Substitutions in a minibinder against a DpnII-like domain

A phenylalanine on a target helix, with acidic side chains nearby, marked the site. The target was a bacterial protein containing a type II restriction endonuclease DpnII-like domain, and the binder was an 83-residue helical miniprotein. All structures and effects below were model predictions, untested by experiment.

Target sequence: MENLVEAYLKKATVDYYKEMYLTDIESKWSVDLSAISAEGTSTKRCDFAVKTTDNIYVIETNFYTSGGSKLNETARSYKMIAEESRSISNFTFVWITDGGGWISARRNLEETFNVLDDMYNIADIENGVFKHLFK

Starting binder: SPSSLEIFLRLARIALRLQREGEPLTREAVRRLAAEQGLSDTQADKAVTYVNAMQRAGMPYAELEADVKERLDELIEARRAAQ

The predicted pose of the binder on its target:
């Protein structure tokens, strides 16, 4: 999943960073991410970070071949991050996910869309969402 | 008033209807139909993502159409019962 996402980030001609700690994001771009960290940001790492002139994007990626507790736990965690991140100026949380596990978890997907505006799958990336997402 | 979820599922039904009529499923097409009903681009985009996700995961068209319709009917009935 990460290799596919990286290939499309390269095609989007944006400056991206792999496996970046939130504390490094805070210091590099002078942003306060404490709202999305219950006890601190020093141990949290995102799959990709993108910095544009006006915004910071934290991108998490995963692929679920089956439904289950891991999928549901991650969806719960990312809904919380999306809600908490609304207070952070010029910051966007992005979740890229796909896989057959979403058929059995489709009610969780519906619920997640109510909270998370930037949730995408492989089809969205292939259809060029990265060319329009980063502003 | 309808919830964001109810609106999203209405747009998912519209997206599935486009496919049944032989039209390509695109964000532009669903956004256009959403705008005719005063509905947001964001919800239209989420509906396209959802339909694509279910179909890419292998859900047959007839099953997805029935599931979306049943879910939407449940939300409408719940909203009307609460009024």

The starting binder, the first reference, laid its third helix against that phenylalanine, target Phe113. Each mutant was built on and compared with the reference, the best design so far. All substitutions were in the binder; residues numbered 97 or higher belonged to the target.

The predicted effect of p.Phe8Tyr, p.Arg27Asn and p.Tyr50His was sharply reduced target engagement. In the reference, Phe8 and Tyr50 lay against target Glu110 and Phe113, Tyr50 hydrogen-bonded to Glu110, and Arg27 formed a salt bridge with Asp124. The mutant could not be placed reliably, leaving the responsible substitution unknown.

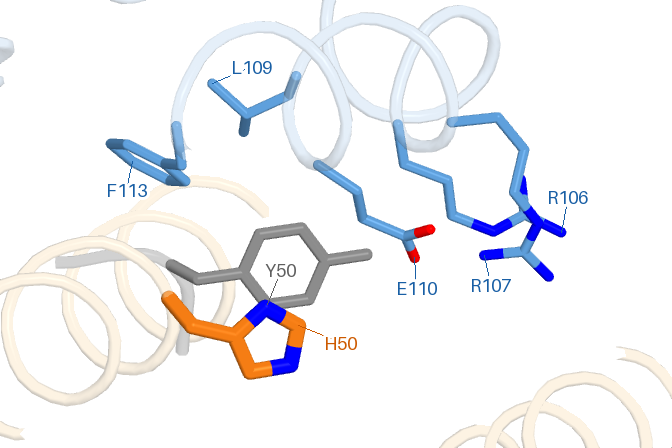
Binder p.Tyr50His overlaid on the reference pose, with the old side chain gray, the new one orange, and target Arg106, Leu109, Glu110 and Phe113 blue. These views use one predicted model apiece and draw its polar contacts as dashes; the text goes by what most predictions agree on, which may be fewer bonds.

Next came p.Lys46Tyr, p.Thr49His and p.Arg71Asp, which greatly worsened predicted binding. Lys46 had paired with target Asp117, Arg71 with Glu110, and Thr49 had hydrogen-bonded to Asp124. No dependable pose emerged, but removing two positive charges and adding a negative one plausibly suited these acidic partners poorly.

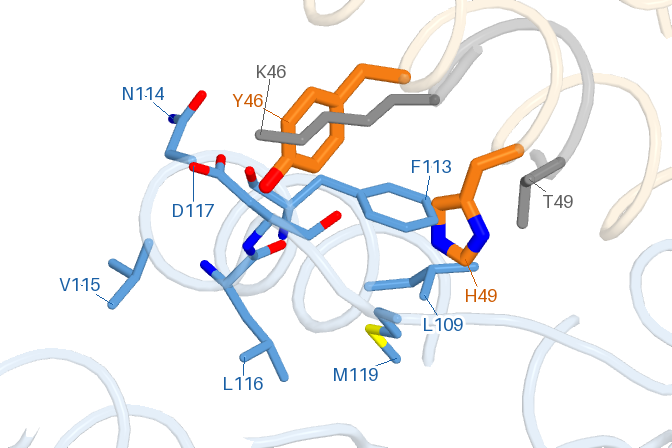
Binder p.Lys46Tyr and p.Thr49His overlaid on the reference pose, near target Phe113 and Asp117.

When p.Phe8Met and p.Asn52Arg were modeled, the complex was about as stable as the reference. Arg52 exchanged the asparagine's contact with target Ala123 for a salt bridge to Asp124, while Met8 lacked the phenylalanine's contacts with Glu110 and Phe113. Gain and loss may have canceled, and the reference stayed.

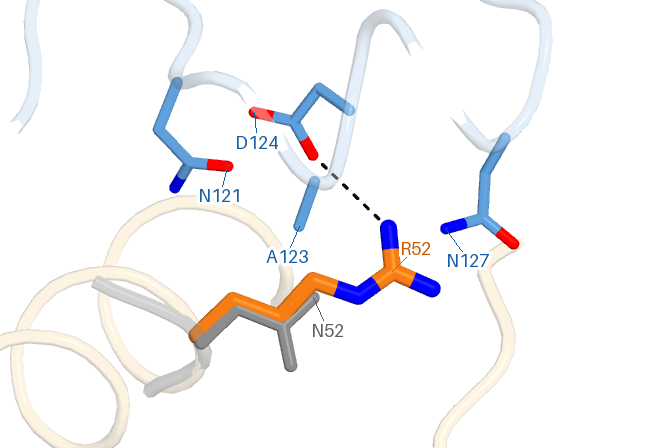
Binder p.Asn52Arg with target Ala123, Asp124 and Asn127.

The computed binding outcome for p.Ser4His, p.Leu9Val and p.Arg71Glu was a large loss. Ser4 and Leu9 had only grazed the target, whereas Arg71 had bridged to Glu110. Charge reversal beside that glutamate was a likely cause, although the pose was uncertain and the substitutions were not separated.

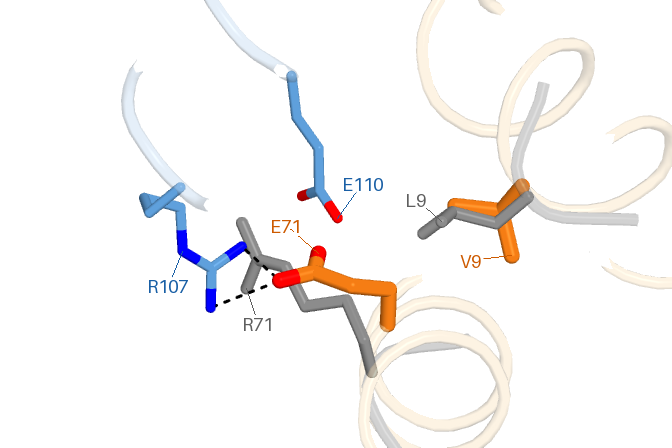
Binder p.Arg71Glu and p.Leu9Val with target Arg107 and Glu110.

The binder bearing p.Thr49Ser was predicted to perform like the reference and was not retained. Serine kept the hydrogen bonds to target Asn121 and Asp124 and the contact with Phe113, losing the packing against Asp124. Threonine's methyl group appeared dispensable.

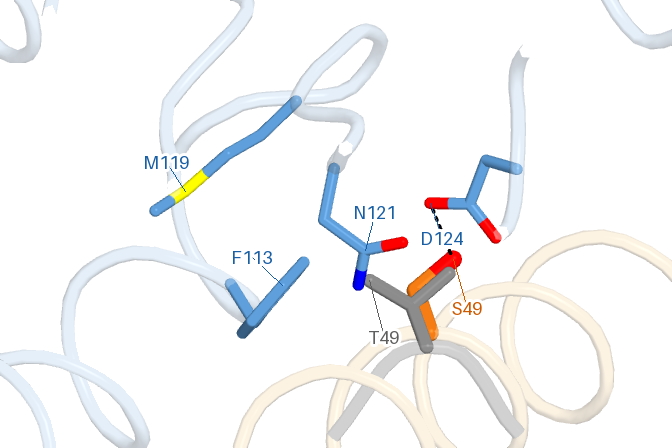
Binder p.Thr49Ser with target Phe113, Asn121 and Asp124.

As for p.Thr49Ser, p.Asn52Arg and p.Met54Leu together, predicted binding improved. Ser49 preserved the hydrogen bonds, and Arg52 kept contact with target Ala123 while reaching Asn127 and forming a salt bridge with Asp124. Leu54 touched Arg106 and Leu109, where methionine had touched Trp102 and Arg106. Charge pairing and altered nonpolar packing may both have helped. All three substitutions entered the new reference.

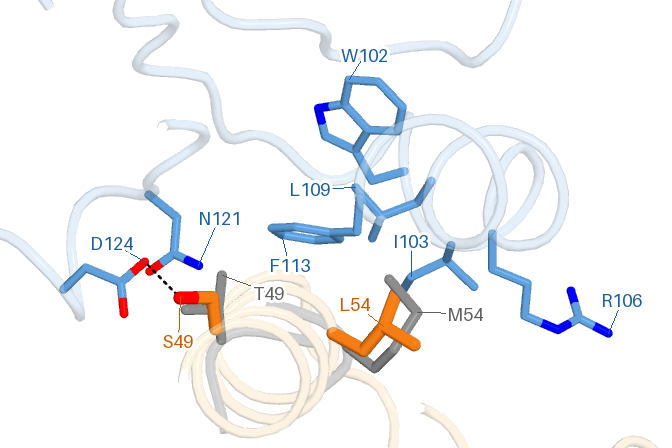
Binder p.Thr49Ser and p.Met54Leu with target Trp102, Arg106, Leu109, Phe113 and Asp124.

The predicted effect of p.Ile14Leu, p.Ser49Thr and p.Arg52Asn was reduced engagement. Neither residue at position 14 made lasting target contact, and Thr49 added packing against Tyr120 and Asp124. Asn52, however, lost the Asp124 salt bridge and merely brushed Asn121 and Ala123. Since threonine and serine had been interchangeable earlier, losing the arginine seemed the likeliest cause.

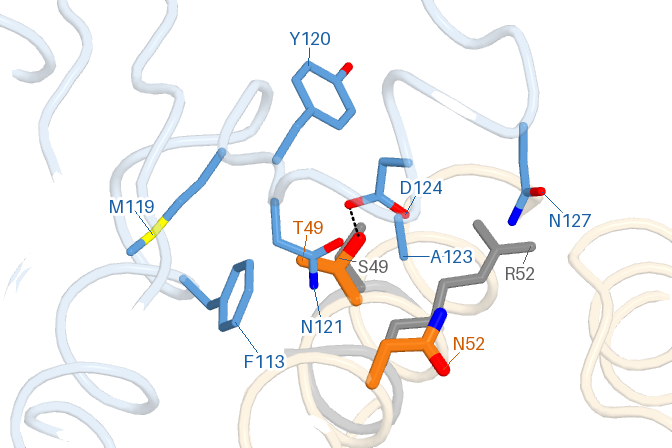
Binder p.Ser49Thr and p.Arg52Asn with target Tyr120, Asn121, Ala123 and Asp124.

Next came p.Arg27Leu and p.Ala57His, which worsened modeled binding. Ala57 had touched target Ile103; histidine kept that contact and added hydrogen bonds to Asp98 and the Gly99 backbone. But Leu27 could not replace the arginine's salt bridge to Asp124, and binder Arg52 lost its own as well. Those losses apparently outweighed the new bonds.

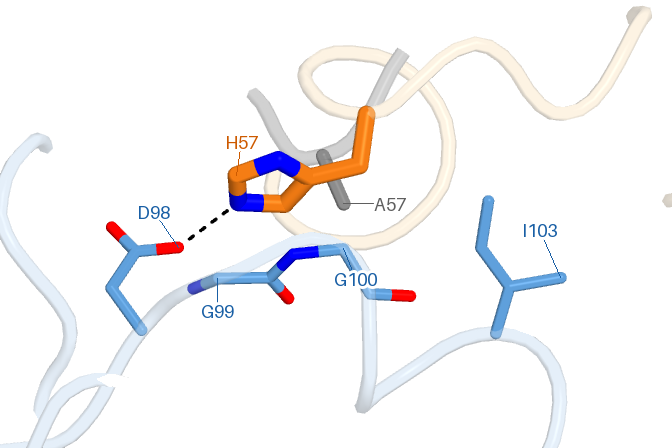
Binder p.Ala57His with target Asp98, Gly99, Gly100 and Ile103.

When p.Leu5Gln and p.Phe8Met were modeled, the complex was stabilized. Leu5 had simply rested against target Glu110, whereas glutamine hydrogen-bonded to it and touched Asn114, plausibly a better match for this polar patch. Met8 this time retained the contacts with Glu110 and Phe113. Both substitutions were carried forward, despite losses that included the Arg27 salt bridge and the hydrogen bond from binder Tyr50 to Glu110.

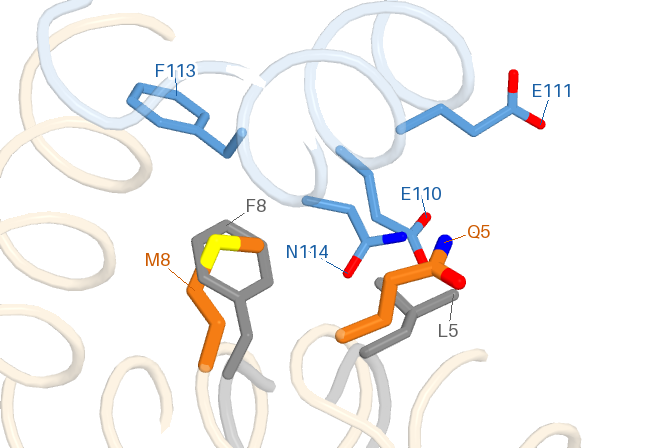
Binder p.Leu5Gln and p.Phe8Met with target Glu110, Phe113 and Asn114.

The computed outcome for p.Gly58Ile, against this new reference, was a large loss. Gly58 sat in the loop after helix 3, scarcely reaching target Ile103, and the mutant gave no trustworthy pose. Contacts did not explain the result; the loop may have needed glycine's small size or backbone freedom.

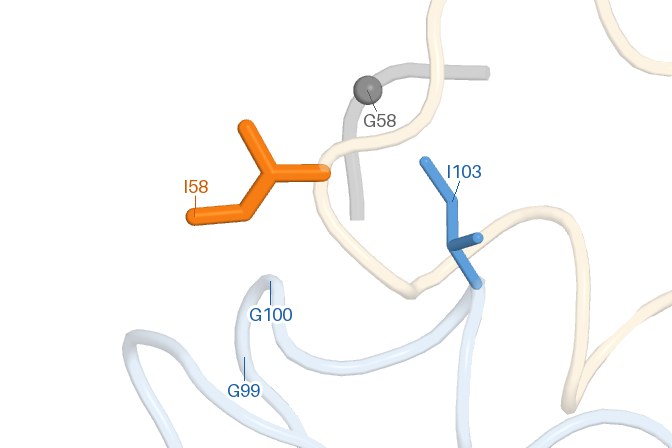
Binder p.Gly58Ile with target Gly99, Gly100 and Ile103.

The binder bearing p.Tyr50Leu was predicted to underperform the reference by a wide margin. Leucine still met target Leu109, Glu110 and Phe113, but tyrosine's hydrogen bond, made to Arg107 in this reference, disappeared, as did binder Lys46's packing against Asp117. Nonpolar contact alone seemed insufficient, suggesting a role for the broad ring, its hydroxyl or both.

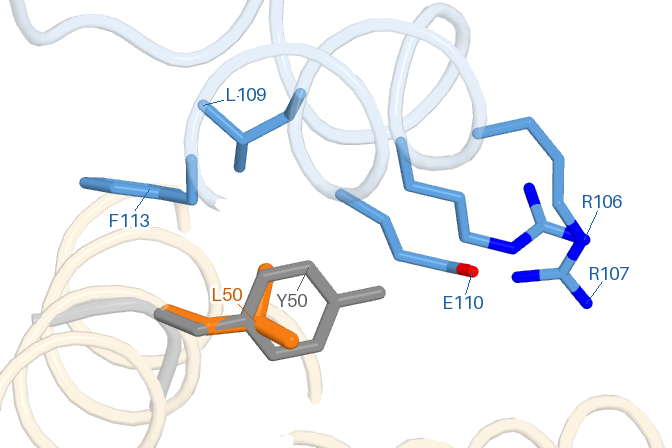
Binder p.Tyr50Leu with target Arg107, Leu109, Glu110 and Phe113.

As for p.Ser49Arg, p.Leu54Trp and p.Gly58Met, predicted binding suffered severely. Ser49 had fitted against target Phe113 and Asp124, and Leu54 against Arg106 and Leu109. All three replacements were bulkier, and the loop glycine was again removed. Crowding was plausible, but there was no reliable pose to confirm it.

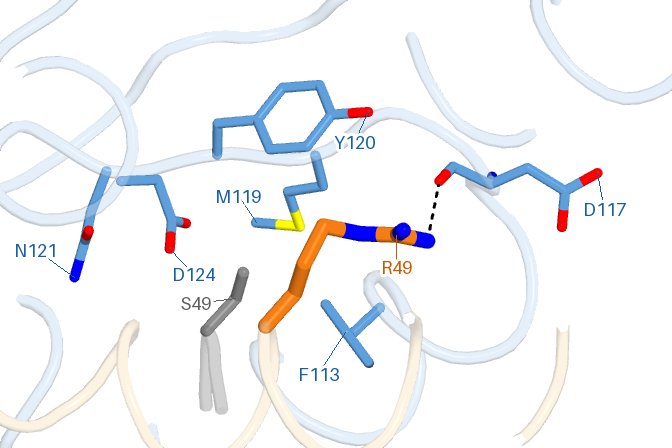
Binder p.Ser49Arg with target Phe113, Asn121 and Asp124.

The predicted effect of p.Gln5Asn, p.Lys46Phe and p.Arg71Asn was greatly reduced engagement. The mutant shortened one partner of target Glu110 and removed the positive charges that had paired with Asp117 and Glu110. Its placement was unresolved, but the result agreed with earlier hints that binder Lys46, Arg71 or both mattered.

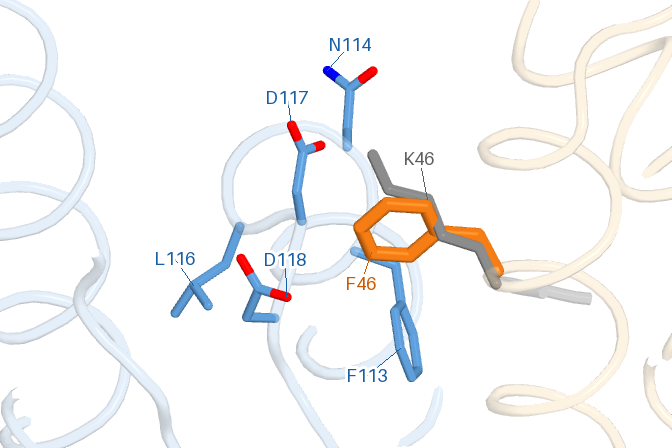
Binder p.Lys46Phe overlaid on the reference pose, near target Phe113, Leu116 and Asp117.

Next came p.Leu54Met and p.Arg56Lys, which made computed binding much worse. Met54 gave up target Leu109 for Trp102 and Ile103. Arg56 had formed a salt bridge with Asp98 and lain against Ile122 and Ala123, while the shorter lysine only skimmed Asp98 and Ile122. Keeping the charge had not kept the bridge, though either substitution could have caused the decline.

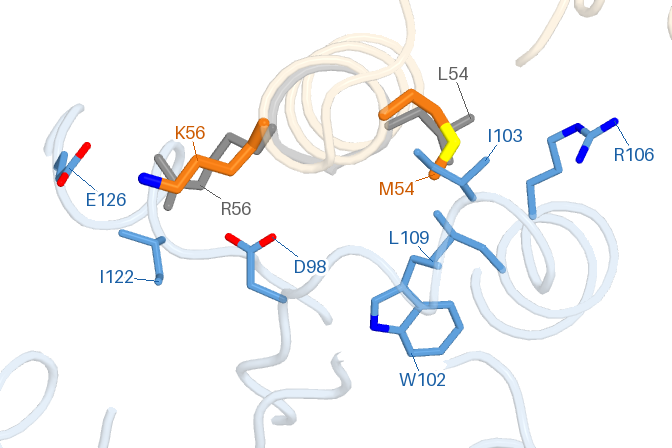
Binder p.Leu54Met and p.Arg56Lys with target Asp98, Trp102, Leu109 and Ile122.

When p.Gln5Glu and p.Arg52Phe were modeled, the complex was strongly destabilized. Glu5 lost the hydrogen bond to target Glu110 and put a like charge beside it. Phe52 kept the Ala123 contact but lost Asn127 and the Asp124 salt bridge. Binder Arg27 regained its bridge to Asp124, which apparently did not compensate.

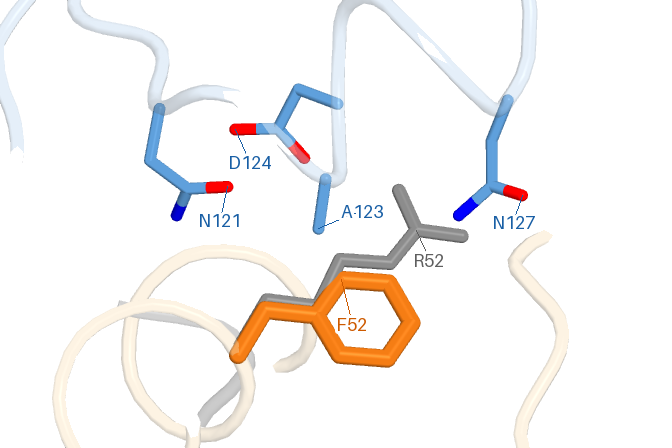
Binder p.Arg52Phe with target Ala123, Asp124 and Asn127.

The computed binding outcome for p.Ala53Ile was a gain. From helix 3, alanine had reached only target Asn121; isoleucine also met Trp102, Leu109 and Phe113. The larger branched side chain probably filled a hydrophobic hollow that alanine had left open. Nearby, the backbone hydrogen bond to Asn121 passed from binder Ser49 to Arg52. The substitution was retained.

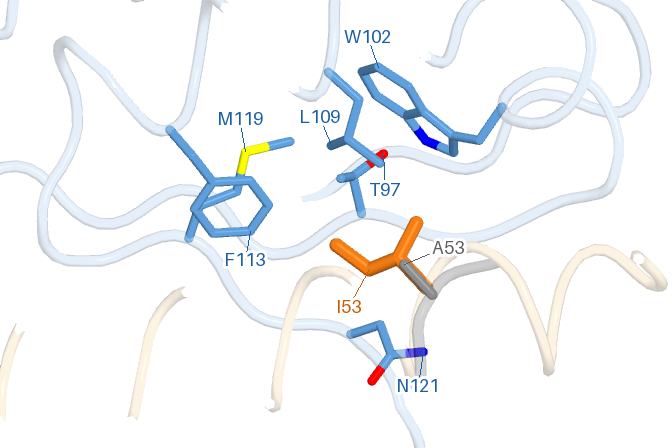
Binder p.Ala53Ile with target Trp102, Leu109, Phe113 and Asn121.

That mutant was the best overall and was predicted to bind far better than the start, with a confidently modeled interface. It carried p.Leu5Gln, p.Phe8Met, p.Thr49Ser, p.Asn52Arg, p.Ala53Ile and p.Met54Leu.

Final binder: SPSSQEIMLRLARIALRLQREGEPLTREAVRRLAAEQGLSDTQADKAVSYVRILQRAGMPYAELEADVKERLDELIEARRAAQ

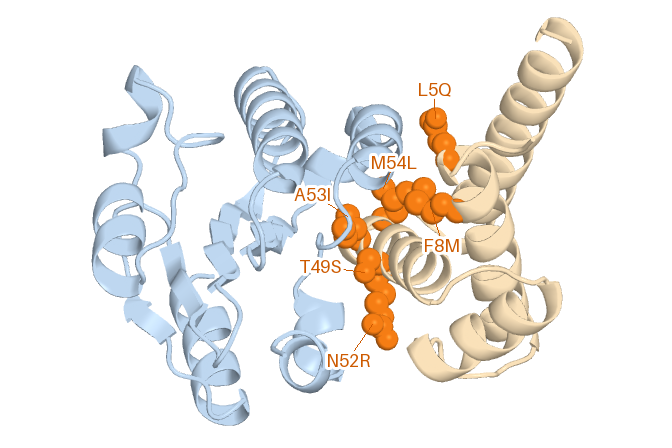
The final complex, with the target pale blue, the binder pale orange and side chains differing from the start as orange spheres.

The predictions favored a binder whose third helix covered target Trp102, Leu109 and Phe113, using tyrosine at 50 and branched nonpolar residues at 53 and 54, with a small hydroxyl side chain at 49. Single substitutions supported Tyr50 and Ile53 most directly. Around that core, combined substitutions pointed to basic residues facing the target's acids: Lys46 for Asp117, Arg27 and Arg52 for Asp124, Arg56 for Asp98 and Arg71 for Glu110. A neutral hydrogen-bonding glutamine at 5 was favored alongside Met8. The predictions disfavored mutants that removed those basic residues, placed acids beside Glu110, put bulky residues at 49, or replaced Tyr50 or the loop's Gly58.